Engineer: A phenylalanine on a helix near the target's N-terminus sits among several side chains of our nanobody. The target is the pyruvate dehydrogenase E2 component (dihydrolipoamide acetyltransferase) of Alteromonadaceae bacterium 2753L.S.0a.02.

Target: MSMALCVLNQHMFSLIFKALNKAFVTDEKDAMEEESPEVIITEQSVIRVPNIGSQSAEIIEIHAKKGDIIKTDQVLIVLESEKCVLEIPSPYLCKIEEVLVHIGNIVSENDALIQVSPHS

Starting nanobody: EVQLVESGGGLVQPGGSLRLSCAASGSISSYLVLAWYRQAPGKGRELVAGITRNGNTEYADSVKGRFTISRDNAKNTLYLQMNSLRPEDTAVYYCAFIRAIRGLTAFRHYWGQGTLVTVSS

Co-folded model of the target and the binder:
């Protein structure tokens, strides 16, 4: 499971700090290529809130809109609970059919977020 | 999206001090890292200092011991205290609020407009 984004120990931050600096010394060719393998689906599906470690969270950003083609691991929605900020990545390569939520909505584990369909 | 406004820049003699502020239009607590960058004339933008949500800090080697980053969540403001300033610190200073996009492998920056710091004898 991915590390919680709410707590960065000093070692992790030292690594991230170096990465953040390097983003501005590279030309465009250094910024790509390390994508996860694509995960496909064969029928319509609904992306839902995963286990978030708290009872509820607020939607603070939405990065998906109807018609978008979304790659596996691309961030779709950002949630904020009292203790952390959690990014919800797409589990699949897919097309967005409908975004079921709005910024400010309060959501819990397993609530529906986005209807998606196969992209082939 | 958040709006960031830097202030506190100006002209100062070597050895002097300045305190930069970055006022945000909304909560600063939802960002992975709050940071200061700077860009000297004719050079690329470089990372100067960063602070995490839980208060861990990092600094560029060139400013360690002289600069201190801090934050005030109640005022939605990020600060940079700059002491023992040198001519090579002359730059436009930018605040940036940073979120991770795909875990810790890609980042989105939200930038201020910049404030000029000139250190001149």
């Amino acid at each position: 499971m991915s590390m919680a984004l709410c707590v960065l120990n000093q070692h992790m931050f030292s690594l991230i700090f170096k990465a953040l600096n390097k983003a501005f010394v590279t030309d465009e060719k250094d910024a790509m290529e390390e994508e996860s393998p694509e995960v496909i689906i064969t029928e319509q599906s609904v992306i839902r809130v995963p286990n978030i470690g708290s009872q509820s969270a607020e939607i603070i950003e939405i990065h998906a809109k109807k018609g978008d083609i979304i790659k596996t691991d691309q961030v779709l929605i950002v949630l904020e609970s009292e203790k952390c900020v959690l990014e919800i990545p797409s589990p699949y390569l897919c097309k967005i059919e409908e975004v079921l939520v709005h910024i400010g909505n309060i959501v819990s584990e397993n609530d529906a977020l986005i209807q998606v369909s196969p992209h082939s | 999206e958040v709006q960031l406004v830097e202030s506190g820049g100006g002209l100062v003699q070597p050895g002097g001090s300045l305190r930069l502020s970055c006022a945000a239009s909304g909560s600063i607590s939802s960002y992975l890292v709050l940071a200061w960058y700077r860009q000297a004339p004719g050079k690329g933008r470089e990372l100067v200092a960063g602070i995490t949500r839980n208060g861990n800090t990092e600094y560029a080697d060139s400013v360690k011991g002289r600069f201190t980053i801090s934050r005030d969540n109640a005022k939605n403001t990020l600060y940079l205290q700059m002491n023992s300033l040198r001519p090579e610190d002359t730059a436009v200073y930018y605040c940036a609020f940073i979120r991770a996009i795909r875990g810790l492998t890609a980042f989105r920056h939200y930038w201020g407009q910049g404030t000029l710091v000139t250190v001149s004898s």

Analyst: That is the target's Phe13, touched by the binder's Val33, Thr52 and Glu58. Numbering is sequential along each chain, with no antibody scheme. All structures and binding effects here are computed and would need confirming by experiment.

Engineer: What does the binder replacement Asn56Leu do in CDR2?

Analyst: It is predicted to bind more tightly and becomes the running best. Asparagine hydrogen-bonds to the target's Leu8 backbone and touches Gln10, whereas leucine lies against Leu8, Asn9 and Phe13. A nonpolar side chain probably suits this largely greasy patch. The binder's Tyr110 also gains a hydrogen bond to the target's Glu87.

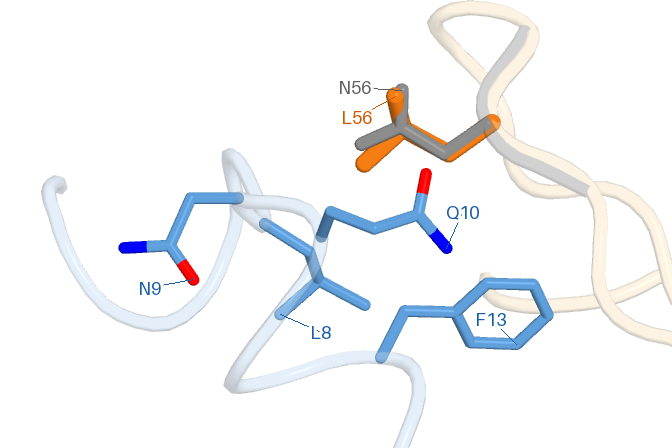
Asn56Leu, with the old side chain gray, the new one orange, and the target's Leu8, Asn9, Gln10 and Phe13 blue. Only one of the repeated predictions is pictured each time, with dashes for its possible hydrogen bonds; the text counts only contacts that most of the models share.

Engineer: And Ile51Leu/Arg102Tyr on top of that?

Analyst: The pair is predicted to bind more tightly, and both carry forward. In CDR3, position 102 trades a salt bridge with the target's Asp73 for packing against Met3, Pro50, Asn51 and Ile88, a hydrogen bond to Asn51's backbone, and backbone pairing with Glu87. Position 51 only grazes the target's Phe13 either way. Tyrosine looks the likelier contributor, but the trial doesn't separate them.

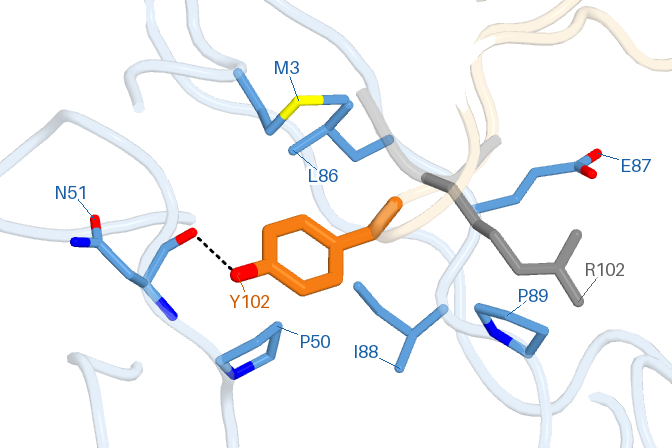
Arg102Tyr beside the target's Met3, Pro50, Asn51, Glu87 and Ile88.

Engineer: What about Leu104Ala in CDR3?

Analyst: Predicted binding is about the same, so the running best stays. Leucine has no lasting contact here, and alanine merely brushes the target's Met1, so there seems little to lose.

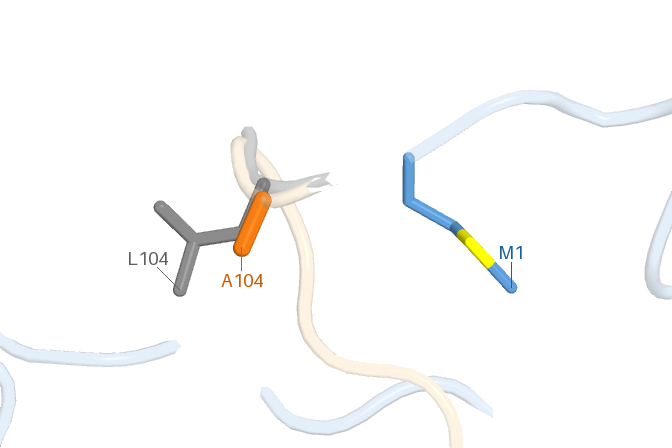
Leu104Ala near the target's Met1.

Engineer: How does Thr52Asn/Phe107Ile/Arg108Phe fare?

Analyst: It is predicted to bind far more weakly and is dropped. In the running best, Thr52 meets the target's Phe13, and Phe107 meets its Ile16 and Leu20. The binder's Arg108 forms a salt bridge with the target's Glu87, bonds to Asp73's backbone and rests on Val75. The variant can't be placed reliably, so its contacts are unknown, and no single replacement can be blamed.

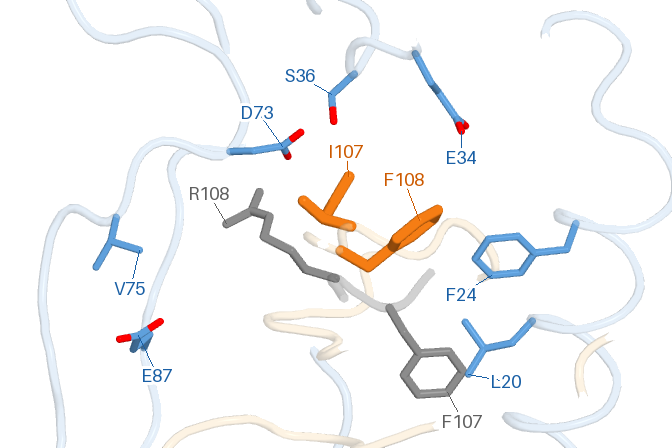
Arg108Phe and Phe107Ile with the target's Leu20, Phe24, Asp73, Val75 and Glu87.

Engineer: What does Ala106Asn do?

Analyst: It leaves predicted binding essentially unchanged and isn't kept. Neither residue at this CDR3 position holds a steady contact with the target.

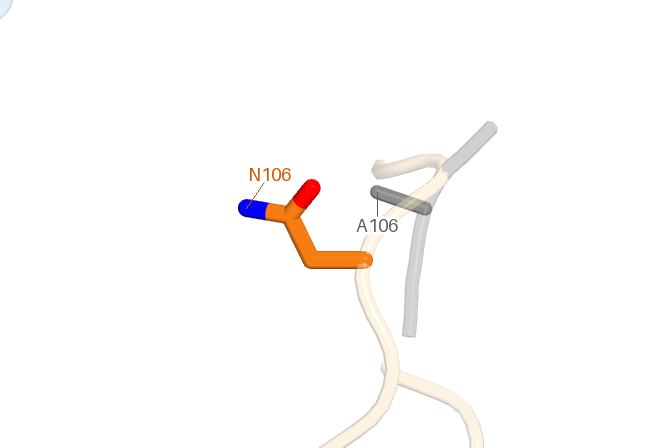
Ala106Asn, with no target residue close enough to draw.

Engineer: And Ile101Trp/Arg108Ile?

Analyst: That design is predicted to bind much more weakly than the running best. Position 101 moves from the target's Pro89 to Asp73, while Ile108 loses the salt bridge and scarcely reaches the target. The binder's Ala100 and Tyr110 also lose their hydrogen bonds to the target's Glu87. The network around that glutamate seems to unravel, though either replacement could contribute.

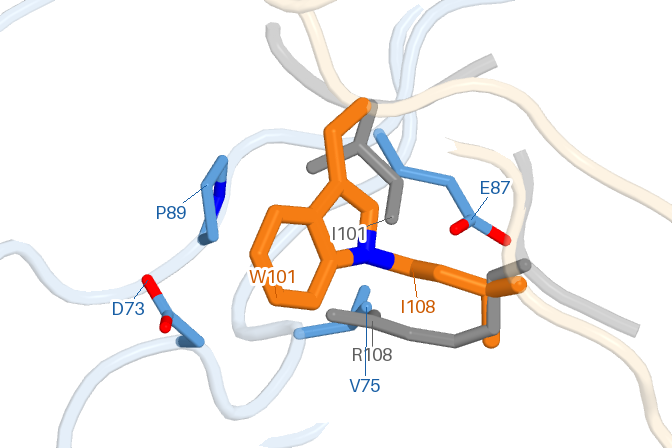
Ile101Trp and Arg108Ile with the target's Asp73, Val75, Glu87 and Pro89.

Engineer: What happens with Arg99Lys in CDR3?

Analyst: It is predicted to bind far more weakly, so arginine stays. Arginine bridges the target's Glu61 and Glu87 and lies against Val78, while lysine keeps only the Glu61 bridge. The binder's Arg108 loses its salt bridge too. Charge alone appears insufficient, perhaps because arginine's broad guanidinium group can span two carboxylates.

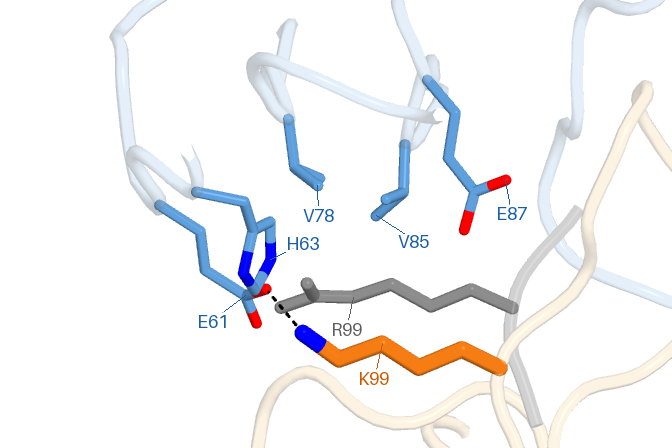
Arg99Lys among the target's Glu61, Val78 and Glu87.

Engineer: And Arg99Tyr?

Analyst: This too is predicted to bind far more weakly and is discarded. No dependable bound arrangement emerges, but a neutral ring cannot make arginine's salt bridges. Together, these trials suggest that both charge and shape matter at position 99.

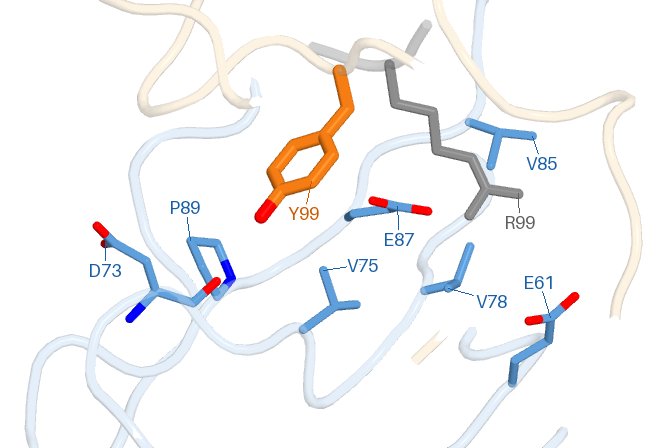
Arg99Tyr with the target's Glu61, Val78, Val85 and Glu87.

Engineer: What about Arg108Ile alone?

Analyst: By itself it is predicted to bind much more weakly, so Arg108 remains. Its placement is too uncertain to describe contacts, but a large loss evidently doesn't require Ile101Trp. The likely cause is removing a long, positive side chain from beside the target's Glu87 and Asp73.

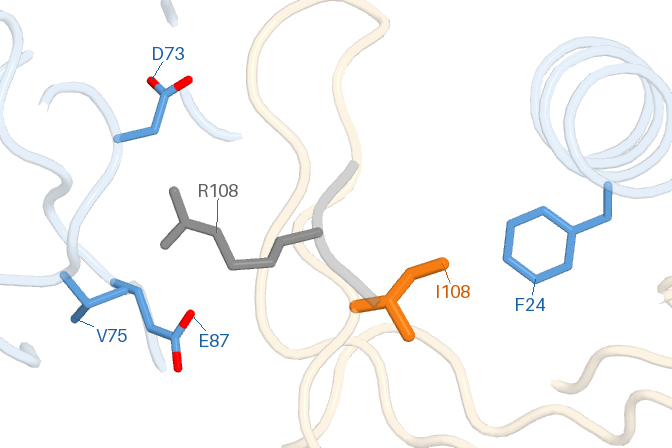
Arg108Ile with the target's Phe24, Asp73, Val75 and Glu87.

Engineer: How does Thr57Ile/Tyr59Phe do in CDR2?

Analyst: Predicted binding hardly moves, and the running best stands. Position 57 bonds to the target's Gln10 through its backbone, which either residue can do. Both rings at position 59 only skim the target's Phe17.

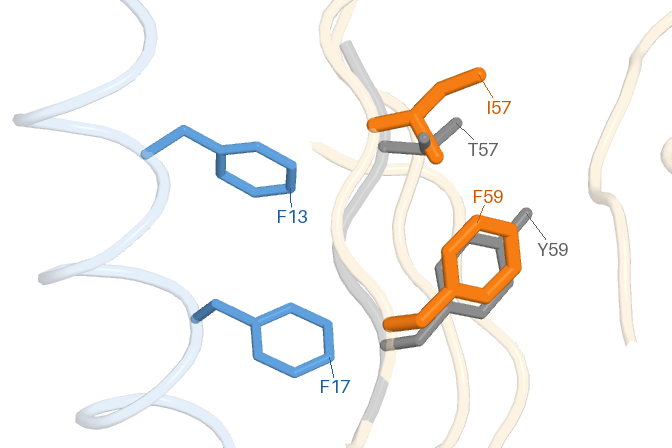
Thr57Ile and Tyr59Phe near the target's Phe13 and Phe17.

Engineer: And Glu58Ile/Tyr102Met?

Analyst: The pair is predicted to bind far more weakly and is set aside. Ile58 still touches the target's Phe13 and Phe17 but cannot make glutamate's hydrogen bond to Ser14. Met102 keeps the target's Pro50 and the Glu87 backbone pairing, and reaches Pro89, but loses Met3, Asn51 and Ile88. Either set of losses could be responsible.

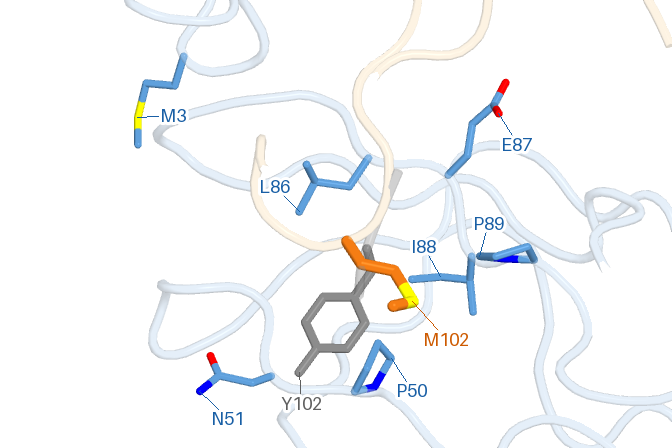
Tyr102Met beside the target's Met3, Pro50, Asn51, Ile88 and Pro89.

Engineer: What comes of Leu32Asp/Thr57Ile/Leu104Ala?

Analyst: This combination is predicted to bind more tightly and becomes the running best. In CDR1, position 32 leaves the target's Cys6 and Leu8 to touch Val85 and hydrogen-bond to its backbone. The binder's Arg53 gains contact with the target's Glu80 and Cys84. Positions 57 and 104 behave as before, which points toward aspartate as a useful hydrogen-bond acceptor, although it isn't tested alone.

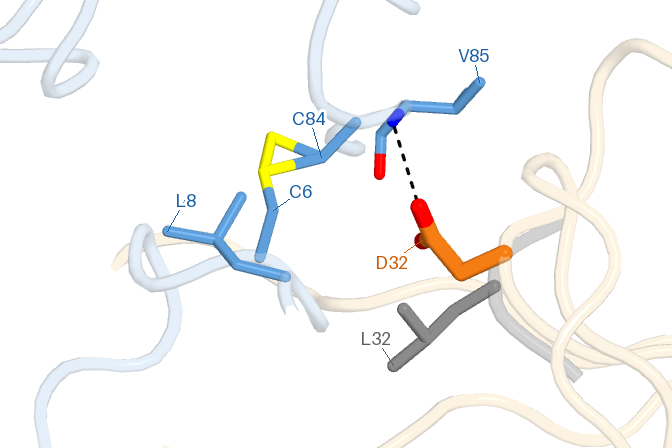
Leu32Asp with the target's Cys6, Leu8, Cys84 and Val85.

Engineer: What does Ala106Asn do in this background?

Analyst: Now it is predicted to bind more tightly, and it is kept. Where alanine has no stable contact, Asn106 hydrogen-bonds to the target's Ser2, as does the binder's Ile101. Both use their backbones, so asparagine may act by shaping the loop. Its earlier neutral result suggests that the benefit depends on the surrounding sequence.

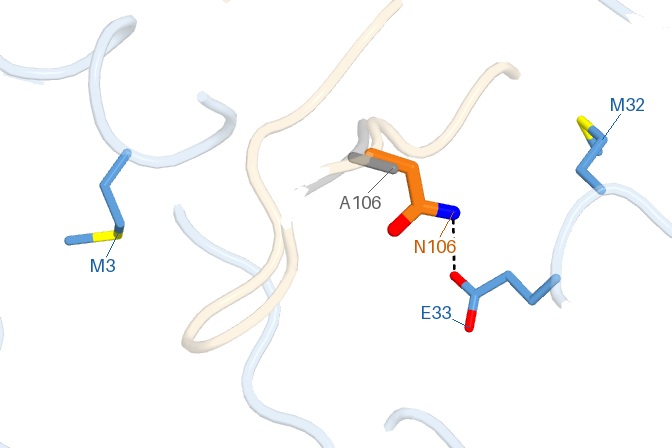
Ala106Asn with the target's Met3, Met32 and Glu33.

Engineer: And Ala100Asn in CDR3?

Analyst: It is predicted to bind more weakly, so alanine stays. Both residues touch the target's Leu5 and pair with Glu87's backbone, so the local contacts don't explain it. The binder's Ile101 and Phe107 lose hold of the target's Ser2, possibly because extra bulk nudges the loop.

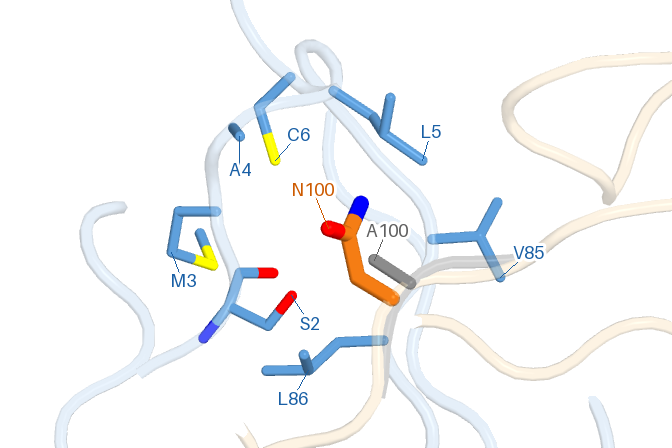
Ala100Asn near the target's Ser2, Leu5 and Val85.

Engineer: How about Ser30Met/Leu56Gln?

Analyst: That variant is predicted to bind much more weakly and isn't adopted. Met30 settles against the target's Ile60, which serine only grazes. Gln56 gains a hydrogen bond to the target's Asn9 backbone but gives up Leu8, and the binder's Asp32 and Ala100 lose the target's Leu5. This fits a nonpolar preference at position 56, though Met30 may share the blame.

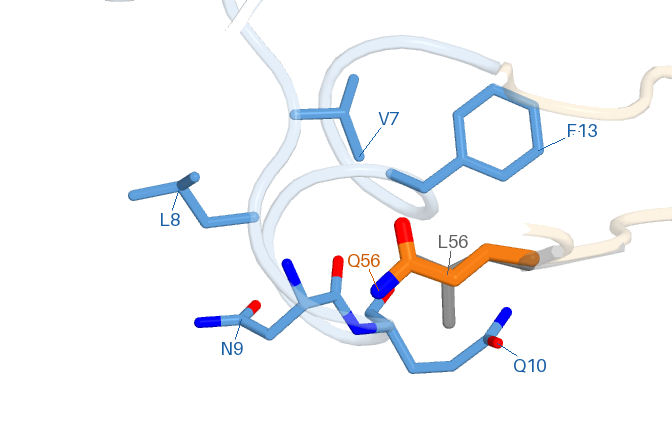
Leu56Gln beside the target's Leu8, Asn9, Gln10 and Phe13.

Engineer: And Leu51Ile/Arg53Thr/Ile98Arg?

Analyst: It is predicted to bind far more weakly, leaving the running best in place. Thr53 loses arginine's salt bridge to the target's Glu80 and its packing against Cys84 and Val85. Arg98 brings a charge near the target's hydrophobic helix and hardly reaches Leu20, where isoleucine sits. Position 51 stays peripheral. The binder shifts, and its Asp32 loses the target's Leu5 and Val85. The individual effects can't be separated.

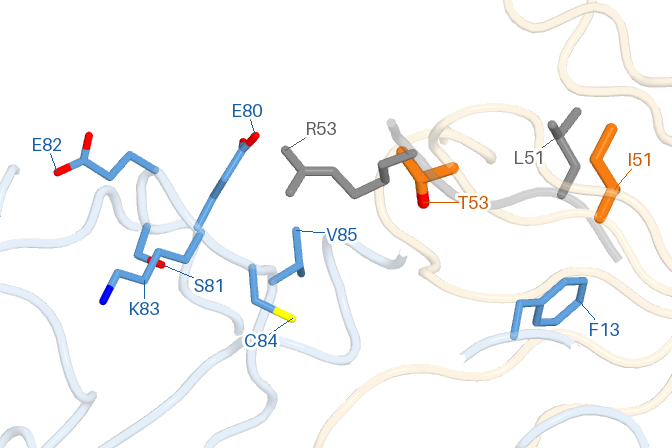
Arg53Thr and Leu51Ile with the target's Phe13, Glu80, Cys84 and Val85.

Engineer: Which design is best overall?

Analyst: The one carrying Leu32Asp/Ile51Leu/Asn56Leu/Thr57Ile/Arg102Tyr/Leu104Ala/Ala106Asn, which is predicted to bind far more tightly than the start.

Its sequence: EVQLVESGGGLVQPGGSLRLSCAASGSISSYDVLAWYRQAPGKGRELVAGLTRNGLIEYADSVKGRFTISRDNAKNTLYLQMNSLRPEDTAVYYCAFIRAIYGATNFRHYWGQGTLVTVSS

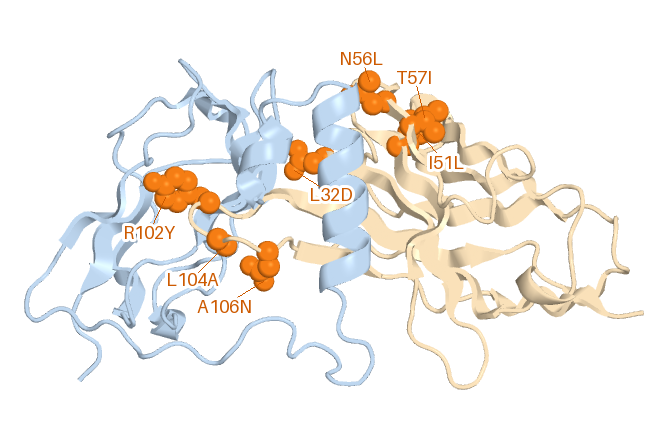
The whole final complex, with the target pale blue, the binder pale orange and the side chains that differ from the start as orange spheres.

Engineer: So what does this target want from a binder?

Analyst: The predictions most clearly favor arginines at binder positions 99 and 108, facing the acidic patch of the target's Glu61 and Glu87, and leucine at 56 against the target's Leu8 and Phe13. They also favor a small alanine at 100 and, in the later background, asparagine at 106.

Combined replacements give less direct support for the binder's Tyr102 as a broad packing ring, Asp32 and Glu58 as hydrogen-bond acceptors, Arg53 opposite the target's Glu80, and nonpolar Ile98 and Phe107 against the target's Leu20. Binder positions 57, 59 and 104 tolerate the changes tried.

The predictions argue against replacing Arg108 with a hydrophobic residue or Arg99 even with lysine, against enlarging Ala100, and, more tentatively, against putting polar or charged side chains where the binder meets the target's hydrophobic residues.